The site on this transglycosylase from Pararhodobacter oceanensis posed a problem of mixed chemistry. Positively charged arginines lay among tyrosines, prolines and leucines, across both helices and loops, so a binder had to cover nonpolar surface without stranding charges away from water. All structures and binding outcomes here were computational estimates, and none was measured.

Target: MIKAMVAALMLAALAGCGGAAPAPQEEISRLYPGETLQMRVLIRQAAQELEIPEALLHRVIQRESDYRAHARNGPYWGLMQILPQTARTMGFRGEPADLLDPEINLRYAGRYLRGAWLLSDGDLDAAVMHYARGYYYVARDRCMLVATGLLDREVNRRFG

Starting design, a 94-residue minibinder: GKSEKEELEEKLEVLEERMLKIEKLFDTFSEILMAAPILIDELVEDEEKREEAEKALEKEGKKMRNIFFKLWQEVEGEEEEVEEKLRRLEREEE

Computed backbone of the complex, before any changes:
Amino acid sequence: MIKAMVAALMLAALAGCGGAAPAPQEEISRLYPGETLQMRVLIRQAAQELEIPEALLHRVIQRESDYRAHARNGPYWGLMQILPQTARTMGFRGEPADLLDPEINLRYAGRYLRGAWLLSDGDLDAAVMHYARGYYYVARDRCMLVATGLLDREVNRRFG
Amino acid sequence: GKSEKEELEEKLEVLEERMLKIEKLFDTFSEILMAAPILIDELVEDEEKREEAEKALEKEGKKMRNIFFKLWQEVEGEEEEVEEKLRRLEREEE
Repeated sequence: MIKAMVAALMLAALAGCGGAAPAPQEEISRLYPGETLQMRVLIRQAAQELEIPEALLHRVIQRESDYRAHARNGPYWGLMQILPQTARTMGFRGEPADLLDPEINLRYAGRYLRGAWLLSDGDLDAAVMHYARGYYYVARDRCMLVATGLLDREVNRRFG
Repeated sequence: GKSEKEELEEKLEVLEERMLKIEKLFDTFSEILMAAPILIDELVEDEEKREEAEKALEKEGKKMRNIFFKLWQEVEGEEEEVEEKLRRLEREEE
């Protein structure tokens, strides 16, 4: 009787150990409204490649298009609502309509957002503001035109 | 002679061509506005005159973007109106 009770408790203990496992499905299923799983994969990859917070990309995407990769608003194109001229400054060499492809948009608008992030001193709200307003004069005054990719040289004559 | 549908389709083609021209014009102005601060920094030595020029450029750039948005919205609105009329005509023929 005692040996059968111990064996039953050992079997119950082994079955119960797995029940305290983390709930990984919550992490996987937490998409924002309008976001697809494929979009999340692209955003995560872009954040890693650009070395920016993933949350920053989400904040900008939600503000600009609400995850609609084909969004148009006047001269602004796609997921992050970039101007074609800004994308070209970041190295884009295609036609404006190519910016409706979320991977292309994330690559080139993401480079522009990385520049905004470098100027933000770790403040997400500041980075969103720089992205929305443009940051040429901020970058120039901080001698960060090269670091942000806006130009291939510094031009702030106040320092030299 | 032309049917109502044919006239609407022709109007839509004209509006699409106008939209493309507006987009090309805006892109050209955007390139100029991107280059201007660089030229000001390189060519204008007087700091006070540089600041004055930069403020004027920012003000005019904002005005140009506002004009573009209004033009774009007007043409887009006309396109939507023509497209709706075409959809109605197609429903009536079915």

Mutations refer to the binder, and each variant was compared with the parent sequence, the best design up to that point.

## Variant 1

P37->M + E42->D changed the binder's first helix. The old residues had no assignable contacts, since the starting design could not be placed reliably on the target. Computed binding went up, and this became the parent sequence. M37 rested against target Y136 and Y137, while D42 formed a salt bridge with target R153. Removing proline probably steadied the helix, though neither mutation was tested alone.

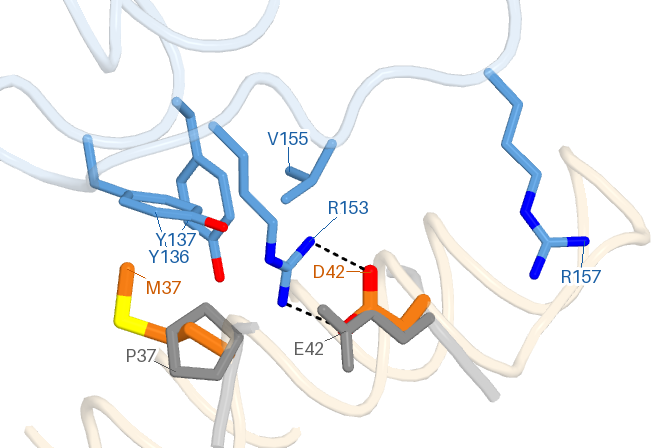
P37->M + E42->D near target Y136, Y137 and R153, with old side chains gray, new ones orange and target residues blue. Only one of the repeated predictions is pictured each time, with dashes for its possible hydrogen bonds; the text follows the consensus of the predictions, so the two can differ.

## Variant 2

M34->F + D42->H altered a methionine lying against target Y136 and the aspartate paired with target R153. The calculation disfavored the pair. No reliable pose remained. Losing the negative charge opposite R153 was a plausible cause, but the bulkier phenylalanine could have contributed.

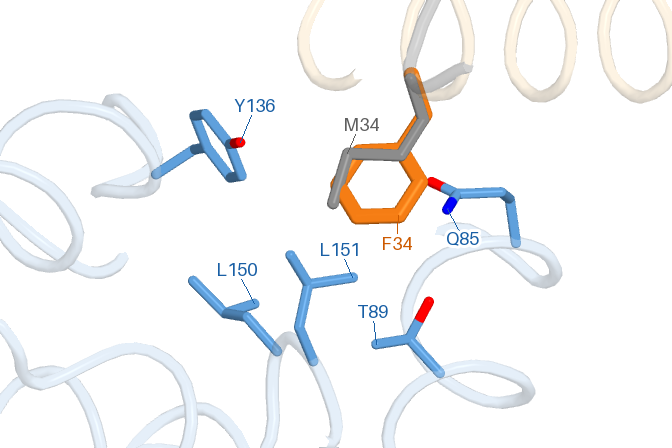
M34->F near target Q85, Y136 and L151.

## Variant 3

L43->N replaced a first-helix leucine that had no consistent target contact. The predicted loss was large. The binder no longer had a well-defined placement, which direct contacts did not explain. Leucine may have supported the binder's own fold, a role poorly suited to polar asparagine.

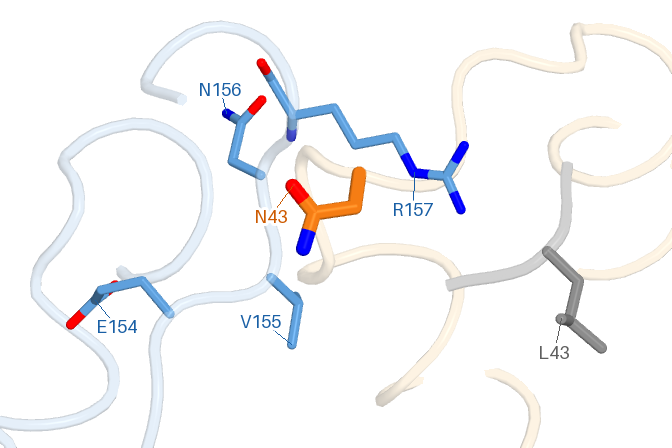
L43->N near target E154, V155 and N156.

## Variant 4

F26->L + D27->I changed a first-helix ring resting on target P75 and an aspartate bridged to target R88. Computed binding fell sharply. The complex could not be modelled with confidence. Aromatic rings pack well on proline and isoleucine cannot pair with arginine, so either change could have been responsible.

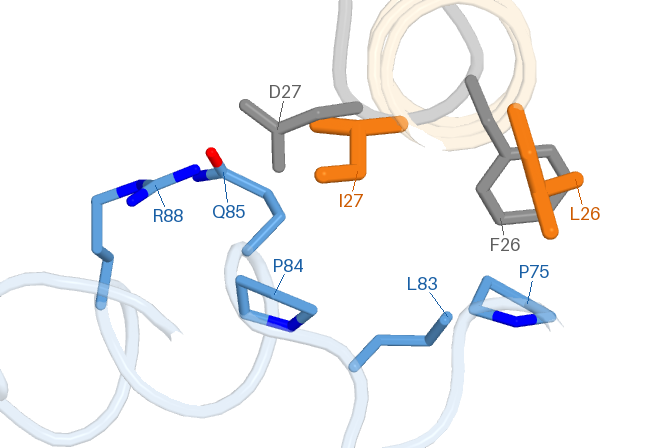
F26->L + D27->I near target P75, Q85 and R88.

## Variant 5

E31->R reversed the charge of a first-helix residue that touched target Q85 and paired with target R88. It was predicted to be harmful. The pose became uncertain, probably because attraction to R88 had turned into repulsion.

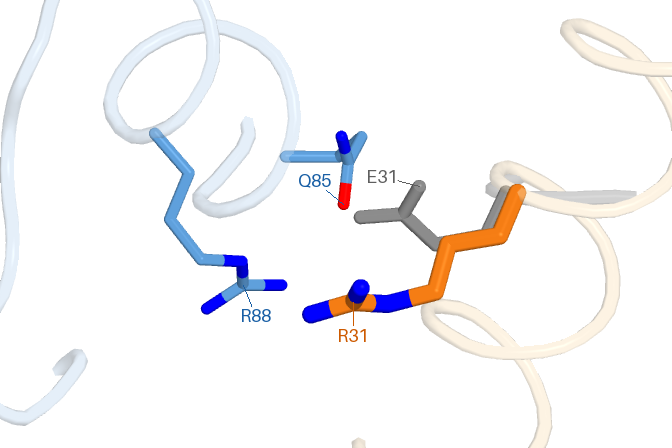
E31->R beside target Q85 and R88.

## Variant 6

E54->H, in the second helix, replaced a glutamate that lay against target Y137 and formed a salt bridge with target R140. The predicted effect was positive, and H54 entered the parent sequence. Histidine kept the Y137 packing and hydrogen-bonded to both residues. Its polar ring may have suited the tyrosine well enough to outweigh the lost charge pair.

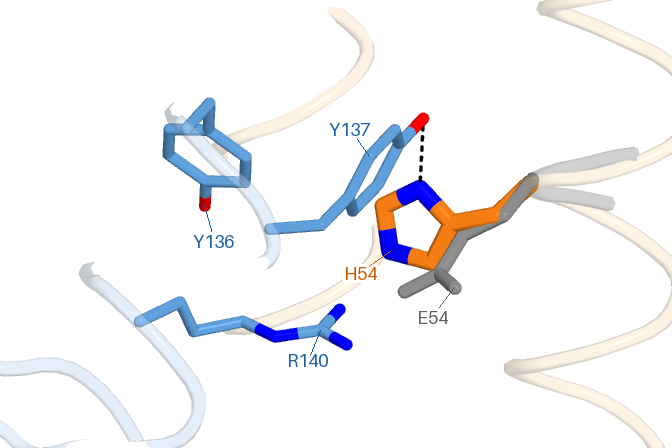
E54->H near target Y136, Y137 and R140.

## Variant 7

E83->L changed a second-helix glutamate with no persistent target contact. It was predicted to be harmless but no improvement, so the parent sequence stayed. Leucine also made no lasting contact, suggesting that this position was too remote to matter.

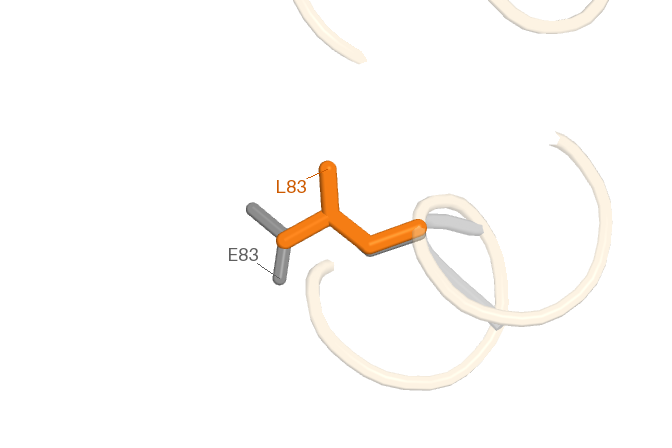
E83->L, with no target residue close enough to be drawn.

## Variant 8

I38->V shortened a first-helix side chain nestled against target Y136 and L151. Computed binding held about level, and I38 was retained. Valine reached both partners, so the extra carbon appeared dispensable.

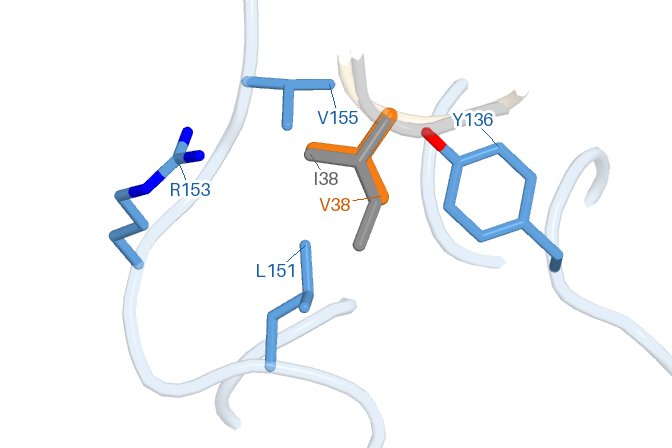
I38->V near target Y136 and L151.

## Variant 9

E23->W put a large aromatic residue in place of a first-helix glutamate paired with target R72. The result was a predicted loss. Tryptophan lay against target P84 and P96 instead, and this packing apparently did not repay the missing salt bridge.

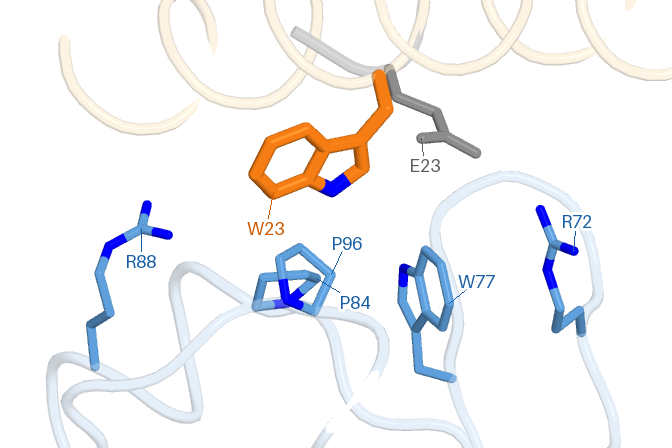
E23->W near target R72, P84 and P96.

## Variant 10

E23->D + M37->I changed the partner of target R72 and the methionine covering target Y136 and Y137. The calculation favored the combination, which became the parent sequence. Both new residues kept those contacts. Binder S30 gained a hydrogen bond involving the backbone with target Q85, while binder H54 lost its two hydrogen bonds. Shorter side chains may have seated the helix better, but their contributions could not be separated.

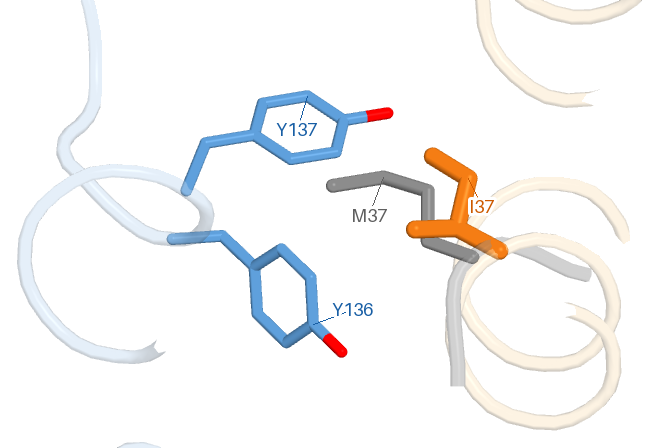
M37->I beside target Y136 and Y137.

## Variant 11

R65->F replaced a second-helix arginine that had no regular partner on the target. The predicted effect was neutral, and R65 stayed. Phenylalanine reached target P75, perhaps adding little because other binder rings already covered that proline.

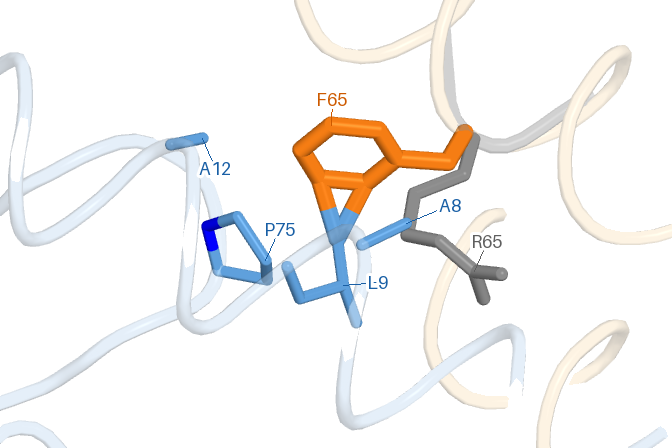
R65->F near target P75, A8, L9 and A12.

## Variant 12

M34->F, this time alone, changed the methionine against target Y136. Computed binding was essentially unchanged, and M34 was kept. The ring also rested on Y136, while binder S30 traded its hydrogen bond with target Q85 for packing. This tolerance pointed to D42->H as the likelier problem in variant 2, although the parent sequence had since changed.

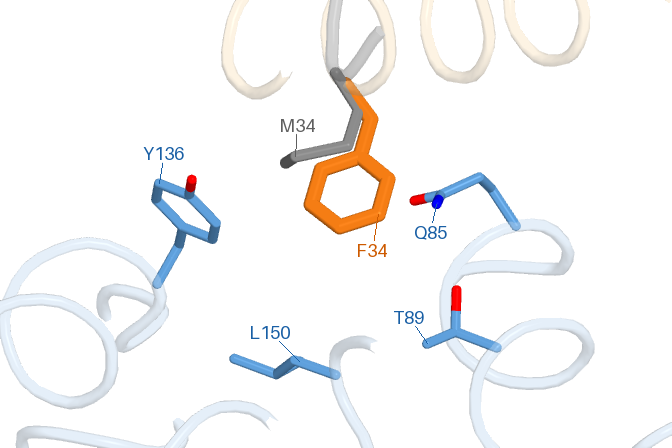
M34->F near target Q85, Y136 and L150.

## Variant 13

M34->F + I38->V altered two neighbors on target Y136, of which I38 also touched target L151. There was no clear predicted gain or loss, and neither mutation was adopted. Both new residues contacted Y136 and L151, suggesting that the patch accepted different distributions of nonpolar bulk.

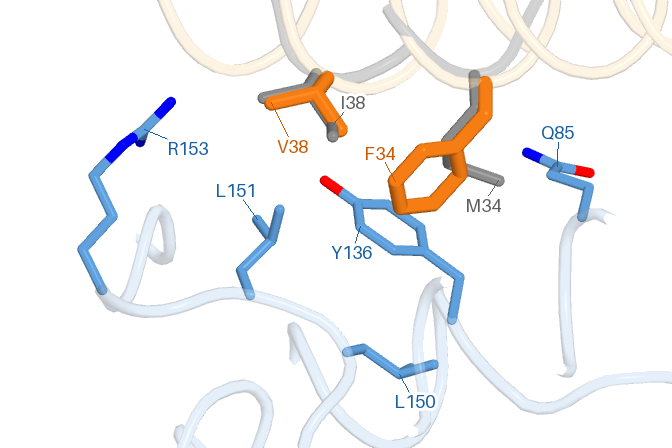
M34->F + I38->V near target Y136, L150 and L151.

## Variant 14

D41->E lengthened a first-helix aspartate that hydrogen-bonded to target Y136, packed against target R140 and V155, and formed a salt bridge with R140. It was strongly disfavored by the calculation. Glutamate kept the salt bridge and V155 contact and gained a backbone-mediated hydrogen bond with target R157, but lost Y136.

The pose shifted. Binder I37 and I38 came off target Y137 and Y136 respectively, and binder E58 lost its hydrogen bond to Y137. Binder H54 regained both hydrogen bonds and S30 packed against target Q85, evidently without compensating. One extra methylene seemed enough to unseat the helix from the tyrosines.

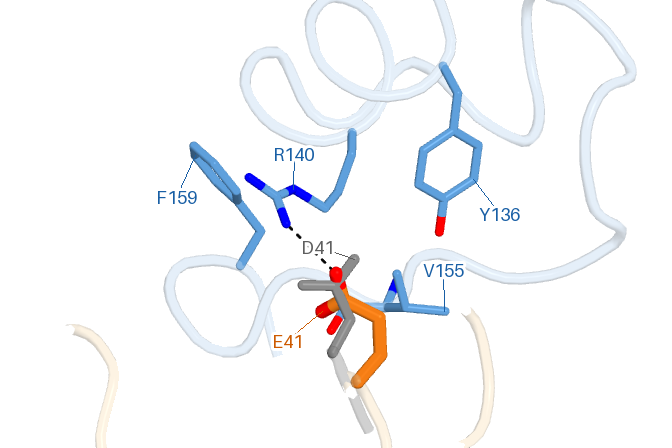
D41->E near target Y136, R140 and V155.

## Variant 15

F26->H + I38->M changed the ring on target P75 and the branched side chain on target Y136 and L151. The predicted effect was strongly negative. No dependable pose emerged. Polar histidine may have covered proline poorly, or flexible methionine may have fitted badly. As in variant 4, the loss of F26 was not isolated.

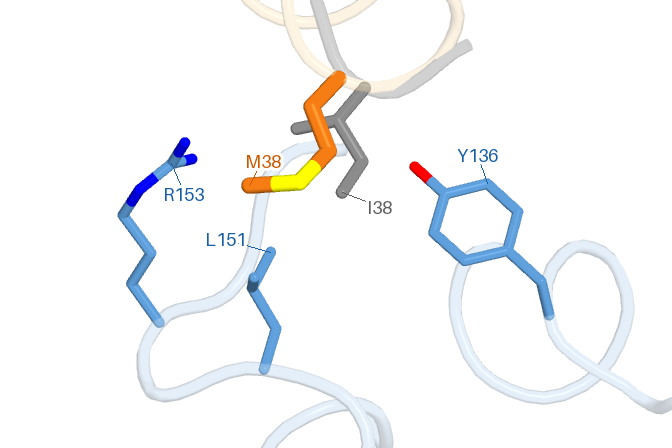
I38->M near target Y136, L151 and R153.

## Variant 16

I38->V was tried again in the current parent sequence, where isoleucine still touched target Y136 and L151. Computed binding hardly moved, leaving I38 in place. Valine preserved both contacts, as in variant 8.

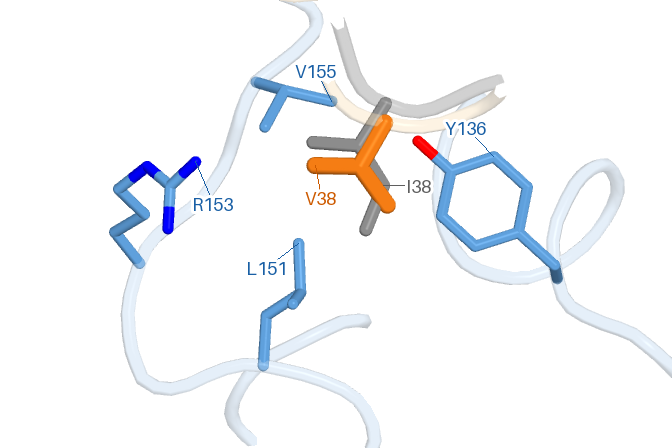
I38->V near target Y136, L151 and V155.

## The final design and what the target wanted

The best design was variant 10, carrying E23->D + M37 replaced by I at the original P37, along with E42->D + E54->H. Its interface was confidently modelled, and its predicted binding far exceeded that of the start.

Final sequence: GKSEKEELEEKLEVLEERMLKIDKLFDTFSEILMAAIILIDDLVEDEEKREEAHKALEKEGKKMRNIFFKLWQEVEGEEEEVEEKLRRLEREEE

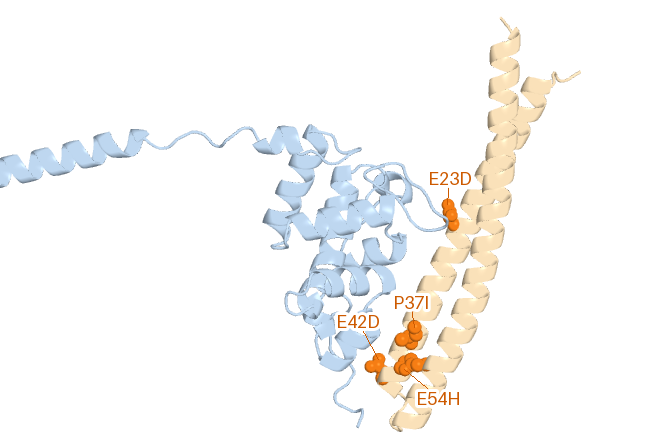
The final complex, with the target pale blue, the binder pale orange and side chains that differ from the start as orange spheres.

The predictions favored a first helix with acids facing the target's arginines: binder D23 to R72, D27 and E31 to R88, D41 to R140, and D42 to R153. Position 41 was especially sensitive to length, preferring aspartate to glutamate.

Between the acids, binder positions 34, 37 and 38 supplied nonpolar cover for target Y136, Y137 and L151. Methionine or phenylalanine served at 34, and isoleucine or valine at 38. The best design had isoleucine at 37, and S30 hydrogen-bonded to target Q85. Binder F26, F69 and W72 surrounded target P75, while H54 and E58 met target Y137. The last three rings' neighbors at 65 and 83 tolerated nonpolar replacements without predicted benefit.

The calculations argued against removing or reversing the arginine-facing charges, lengthening D41 and making L43 polar. More tentatively, since the evidence came from paired mutations, they favored keeping F26 and avoiding proline at 37.